Engineer: The target is a CHRD domain-containing protein from Pseudomonadota: MQSRAVSHLMTRLVLVGGALFFSITAHAGEADVVAATATKTGENTYRFDVTVAHDDTGWDHYANVWQVIGPDGAIIGERILAHPHVNEQPFTRSLSGVSIPTDITGVTLRAGDLVHEFGGAELYLELPSEVGQTVTVSD

The starting nanobody is: QVQLQESGGGLVQAGGSLRLSCAASGSISSFDFMGWYRQAPGKQRELVAVIEDGSTYYADSVKGRFTISRDNAKNTVYLQMDSLRPEDTAVYYCNAKNYGSSSGDYWGQGTQVTVSS

Predicted complex (target, then binder):
Amino acid sequence: MQSRAVSHLMTRLVLVGGALFFSITAHAGEADVVAATATKTGENTYRFDVTVAHDDTGWDHYANVWQVIGPDGAIIGERILAHPHVNEQPFTRSLSGVSIPTDITGVTLRAGDLVHEFGGAELYLELPSEVGQTVTVSD
Amino acid sequence: QVQLQESGGGLVQAGGSLRLSCAASGSISSFDFMGWYRQAPGKQRELVAVIEDGSTYYADSVKGRFTISRDNAKNTVYLQMDSLRPEDTAVYYCNAKNYGSSSGDYWGQGTQVTVSS
């Protein structure tokens, strides 16, 4: 059994006549960005290496994309994740040649899956300023 | 503009082997994703094997029997198909993708593989 879909448990304590009732809400199956690396490869170009965690089960439910999001919410880069990674979790995929205007100094990395779309953990990354520099962020 | 051309398909008896080739008109080292898909009559096209970021992926139906590889000097991607079964009968398509700002999605015209029992 894959249990890496860590449920977000929200426990509510309800007391009724001396009995305890617990309500647990679990949010499983969202694709999380757990690490990201940006490398400046040219004046306006970057490579991203993004690590995604998701309890992929097969073609009906898998992480299918991660994106580079600008400060205004625009999609700057998109990496299609073309198949399930049931046994390769977490996993890292790269995207090269991403054009980012010089007035953008930081981006957000997010991941999506077929069922929940985008709703998991995101990471913010300040872009490297010099060609050849890298910046890495992790949860 | 990249063009892909498959070759190596044909008729083979069950248990036999074929090696498919996908020749590219440009450098394959620049692609984020290179893979093989197949489509049998009356079925949806399915992903068979992928090379990306130094990793390989295989569909469960072919794992252990098929091997994807590439030769950057020849700008060619290969699919070695061993222990072929009649259910492997399909048109096989080579696919190469780039993502991001210079995105592209390139397909060959396909090569027929027929496995007789």

Analyst: Every structure and outcome here is predicted, not measured.

Engineer: Do Y57F and Y99D in the binder cost us anything in binding?

Analyst: Yes, predicted binding drops. Binder Y57 rests against target W59 and H83, and Y99 against target R79, but the variant has no reliable placement. Although aspartate could in principle pair with arginine, losing the ring at 99 or the hydroxyl at 57 may matter more.

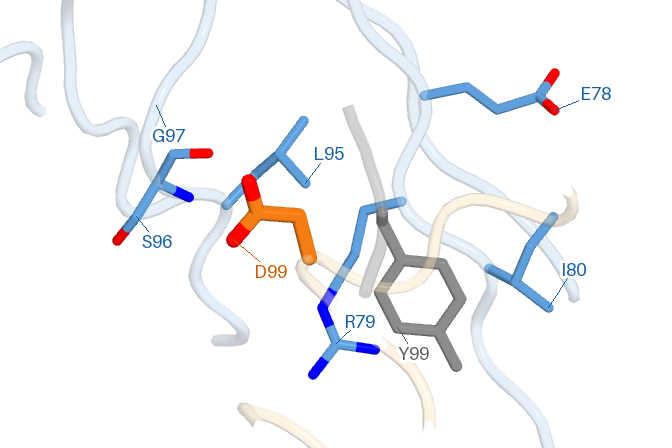
Y99D laid onto the earlier pose near target R79 and L95, with the old side chain gray, the new one orange and target residues blue. Each close-up shows one of several predicted models, with close polar atoms joined by dashes; the text counts only contacts that most of the models share.

Engineer: Would Y57L with G100M make a stronger or a weaker candidate?

Analyst: Weaker, the prediction suggests, with no settled pose. Leucine removes the aromatic face beside target W59 and H83, while methionine replaces a flexible glycine that only grazes target L95. Either could be responsible.

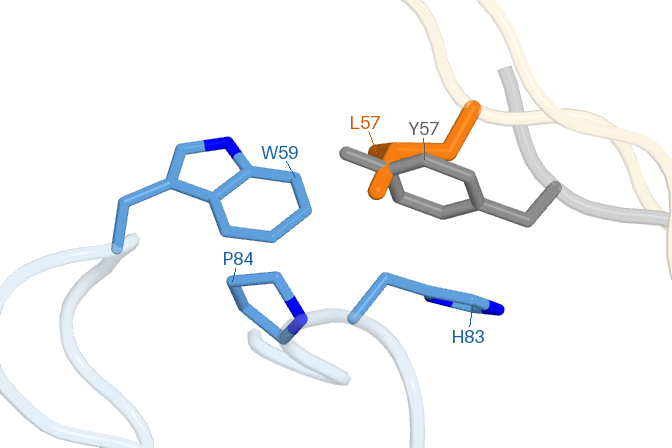
Y57L with target W59, H83 and P84.

Engineer: Are E52D and Y57R bad news for binding?

Analyst: Yes, very bad news in the model. Binder E52 forms salt bridges with target R79 and R93 and a hydrogen bond to H83; the variant cannot be placed with confidence. Aspartate shortens that acid's reach, and R57 trades a ring for positive charge at a site already carrying arginines.

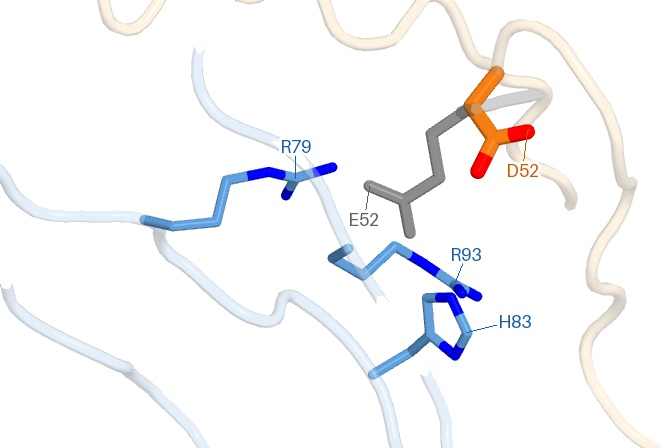
E52D laid onto the earlier pose, with target R79, H83 and R93.

Engineer: Is binding better after E52R and Y99F, or not?

Analyst: It is predicted to be far worse, so the starting design remains the incumbent. No dependable pose emerges. Reversing the charge at 52 plausibly turns attraction to target R79 and R93 into repulsion, though position 99 also loses its hydroxyl.

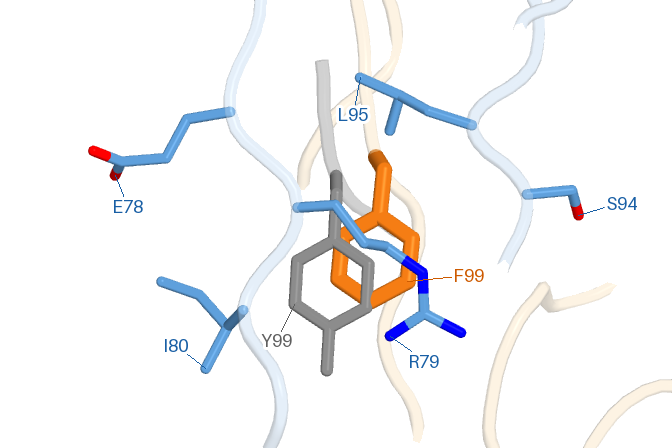
Y99F laid onto the earlier pose, with target R79, I80 and L95.

Engineer: Any binding penalty from E52D with S55V?

Analyst: None; it is a predicted bonus, and this becomes the incumbent. D52 keeps the salt bridges to target R79 and R93, but loses the H83 hydrogen bond and the packing against R93. V55, like the serine, only brushes target E88 and R93, so the contacts do not explain the gain. Still, E52D's presence here points to Y57R as the likelier problem in their shared round.

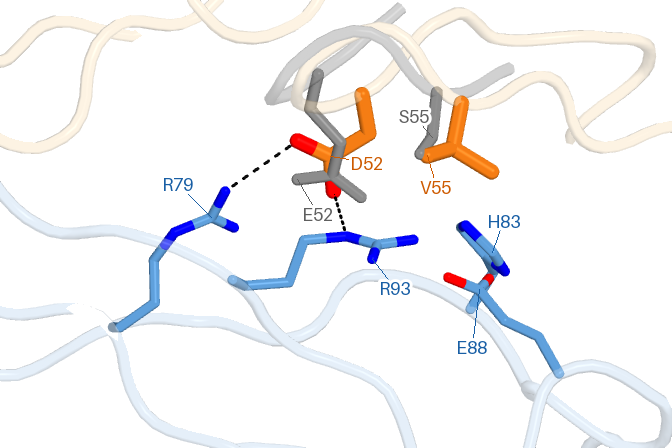
E52D and S55V with target R79, H83, E88 and R93.

Engineer: Do G100Y and S103N cost us any binding?

Analyst: No, modelled binding improves, and both carry forward. Where glycine skimmed target L95 and S96, Y100 lies against S96 and G97. Binder position 103, previously without a stable contact, now hydrogen-bonds to the backbone of target E78 and I80 and packs against R79 and I80. An amide suits exposed strand backbone because it can both donate and accept hydrogen bonds.

Elsewhere, binder Y99 gains a hydrogen bond to target R79, while L47 and D52 settle against target H83 and R93, respectively. The credit cannot be divided between the substitutions.

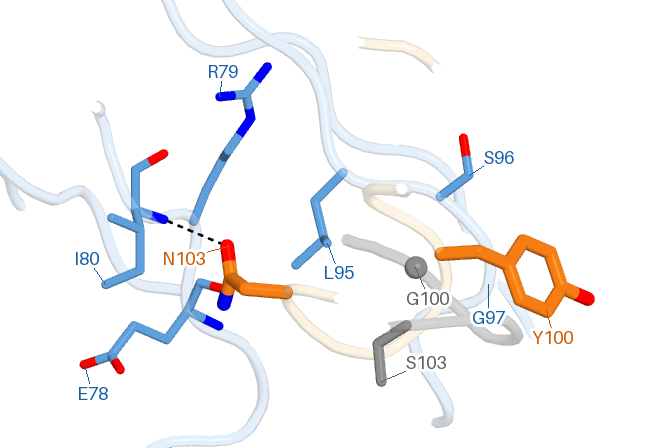
G100Y and S103N with target E78, R79, I80, S96 and G97.

Engineer: Would D52E with Y99D be a stronger or a weaker candidate?

Analyst: Much weaker, by prediction, with no trustworthy pose. In the incumbent, D52 pairs with target R79 and R93, and Y99 both packs against and hydrogen-bonds to R79. Glutamate at 52 was workable at the start, so I suspect the lost tyrosine more.

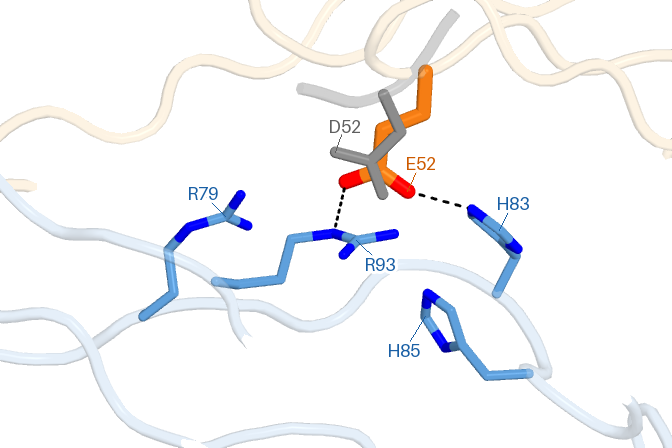
D52E with target R79, H83, H85 and R93.

Engineer: Are V55D and Y57S bad news for the binder?

Analyst: Yes, computed binding falls sharply, and the placement becomes uncertain. Serine is probably too small to cover target H83 and P84 as Y57 does, and aspartate at 55 may be repelled by nearby target E88.

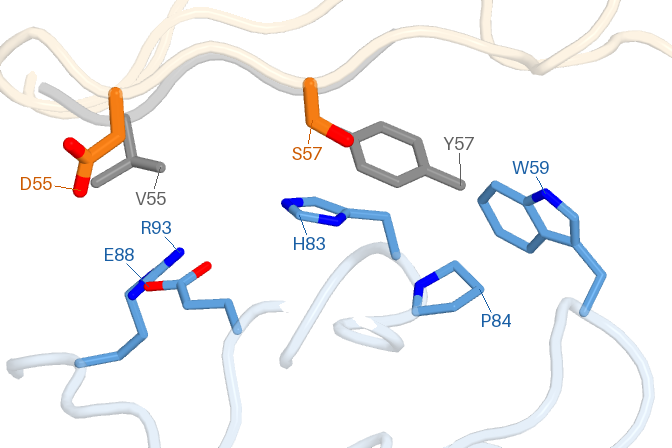
Y57S and V55D laid onto the earlier pose, with target W59, H83, P84 and E88.

Engineer: Is binding better after D53S and Y58R, or not?

Analyst: Far better in the prediction, and this is the new incumbent. D53 had only marginal contact with target R93 and S94 by this stage, whereas S53 sits against R93. Binder V55 now packs against target E88, and Y57 gains packing and a hydrogen bond with target W59, although L47 loses its contact with target H83.

Neither tyrosine nor arginine at 58 touches the target consistently. The CDR2 loop may be seating better, but either substitution could cause that.

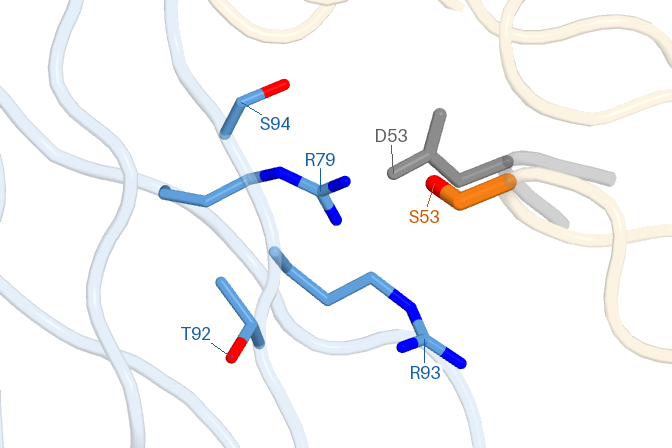
D53S with target R79, T92, R93 and S94.

Engineer: Any binding penalty from Y99S and Y100F?

Analyst: Yes, a large predicted one, with no clear pose. Binder Y99 lies against target R79 and L95 and hydrogen-bonds to R79, while its backbone pairs with that of target S96. Serine could keep the backbone bond but hardly the packing. F100 retains a ring for target S96 and G97, so it looks milder, though this round cannot separate them.

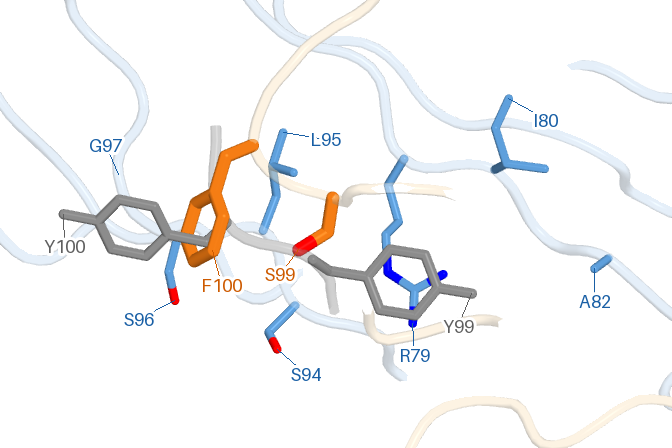
Y99S and Y100F with target R79, L95, S96 and G97.

Engineer: Do S102E and N103K cost us anything?

Analyst: Yes, a great deal of predicted binding, and the model cannot settle on a placement. Lysine lacks the amide with which N103 can grip the backbone of target E78 and I80, and it brings positive charge toward R79. Binder S102 only grazes target L95, but a charged glutamate there could also hurt.

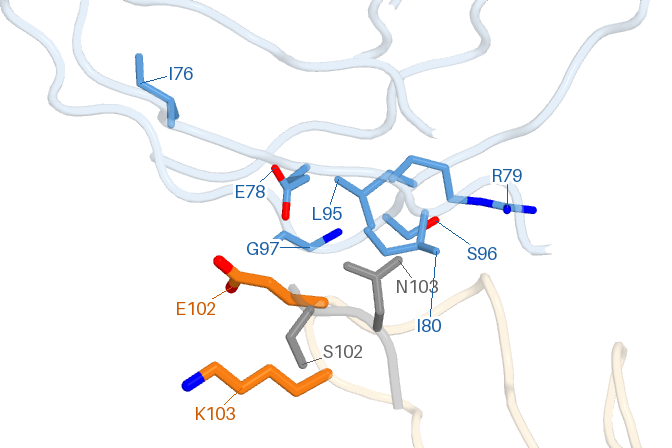
N103K and S102E with target E78, R79, I80 and L95.

Engineer: Would Y57A with Y100D be stronger or weaker?

Analyst: Far weaker, the model suggests, with no reliable pose. Alanine removes the ring that covers target W59, H83 and P84, along with the hydrogen bond to W59. Aspartate replaces the ring over target S96 and G97, neither of which offers a complementary charge.

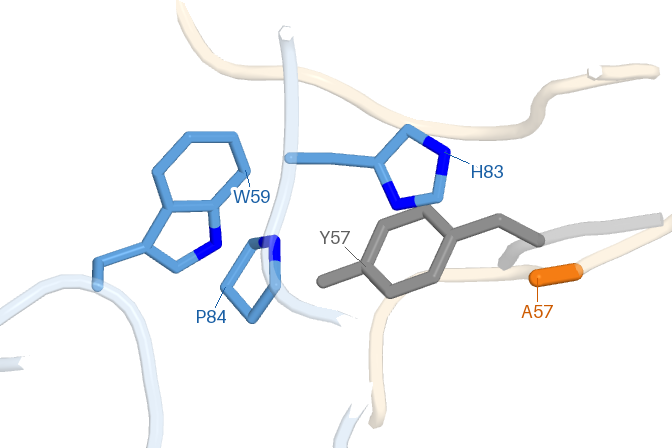
Y57A laid onto the earlier pose, with target W59, H83 and P84.

Engineer: Are V55I and S101Q bad news for binding?

Analyst: Yes, expected binding is far worse. In the incumbent, V55 meets target E88, and S101 hydrogen-bonds to the backbone of target S96 and G97. Neither replacement holds a stable contact, and binder S53 loses its packing against target R93. Both new side chains are larger, so crowding is a plausible cause.

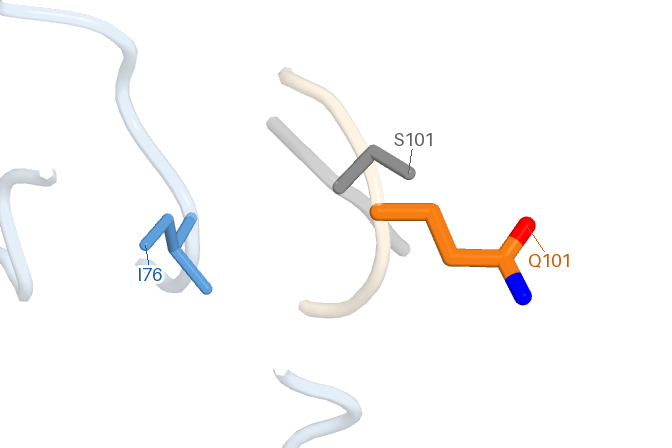
S101Q with target I76, the old binder laid onto the new pose.

Engineer: Is binding better after Y99S and S101N, or not?

Analyst: No, it is computed to be much worse, and the pose is uncertain. Binder Y99 and S101 both pair backbone to backbone with target S96. Such bonds need no particular side chain, but removing the ring at 99 or enlarging 101 may disturb the loop shape that aligns them.

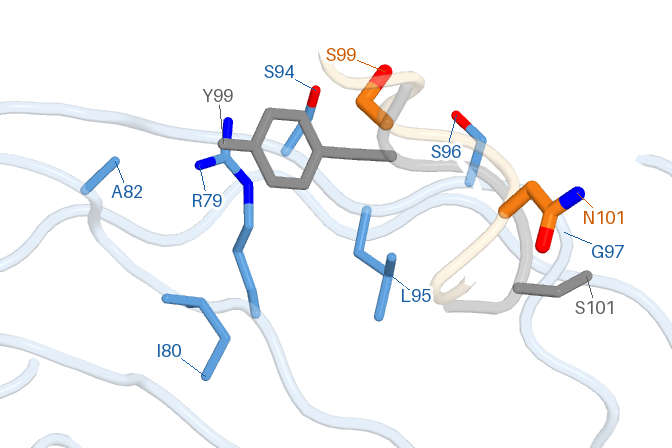
Y99S and S101N laid onto the earlier pose, with target R79, L95, S96 and G97.

Engineer: Any binding penalty from D52S with Y99F?

Analyst: Yes, a heavy one in the prediction, with no dependable placement. Serine cannot reproduce the salt bridge from D52 to target R93 and may miss H83. Phenylalanine keeps the ring at 99 but lacks the hydroxyl that presumably bonds to target R79. Either polar loss could matter.

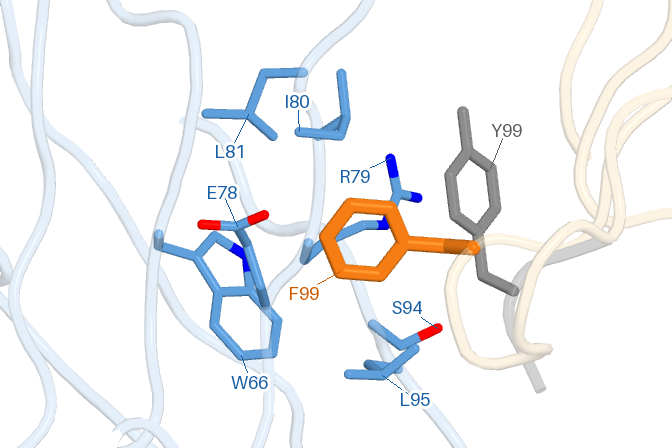
Y99F laid onto the earlier pose, with target R79, I80 and L95.

Engineer: Do Y99H and N103H cost us binding?

Analyst: Yes, predicted binding drops steeply, and the incumbent stays. The variant has no convincing pose. Histidine offers less surface than Y99 for target R79 and L95, and at 103 its ring may not match asparagine's hydrogen-bond geometry with the backbone of target E78 and I80.

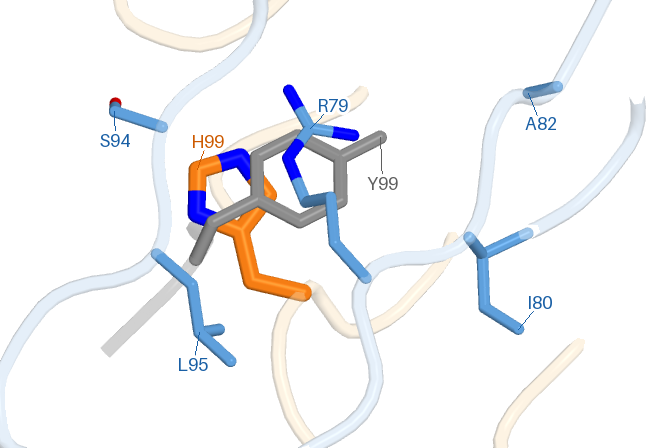
Y99H with target R79, I80, A82 and L95.

Engineer: Which design is best overall?

Analyst: The one carrying E52D, D53S, S55V, Y58R, G100Y and S103N, predicted to bind far better than the start and modelled with a confident interface: QVQLQESGGGLVQAGGSLRLSCAASGSISSFDFMGWYRQAPGKQRELVAVIDSGVTYRADSVKGRFTISRDNAKNTVYLQMDSLRPEDTAVYYCNAKNYYSSNGDYWGQGTQVTVSS

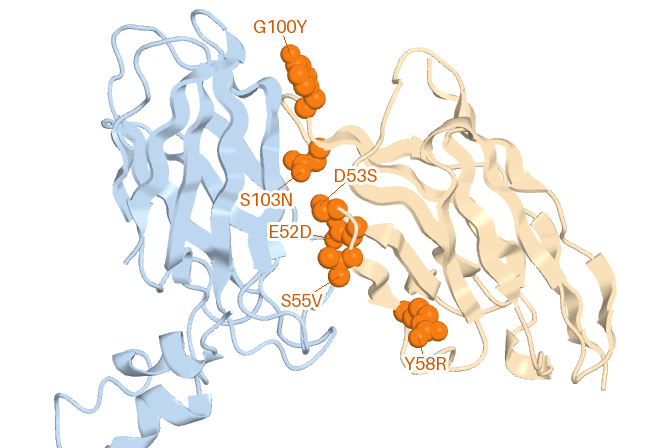
The final complex, with the target pale blue, the binder pale orange and side chains that differ from the start as orange spheres.

Engineer: What does this target want from a binder?

Analyst: In CDR2, the predictions favor a short acid at 52 for target R93 and H83, and tyrosine at 57 for the loop residues W59, H83 and P84. Compact S53 and V55 fit against target R93 and E88, while any benefit from R58 appears indirect.

In CDR3, they favor tyrosine at 99 against target R79 and L95, tyrosine at 100 over S96 and G97, and small polar residues, serine at 101 and asparagine at 103, bonding to the target's strand backbone. Binder F33 and K97 add packing against target A82, and L47 against target W59.

They disfavor replacing Y57 or Y99, positive charge at 52 or 103, an acid at 55, and extra bulk at 55 or 101. Because the substitutions came in pairs, each single-position preference remains an inference.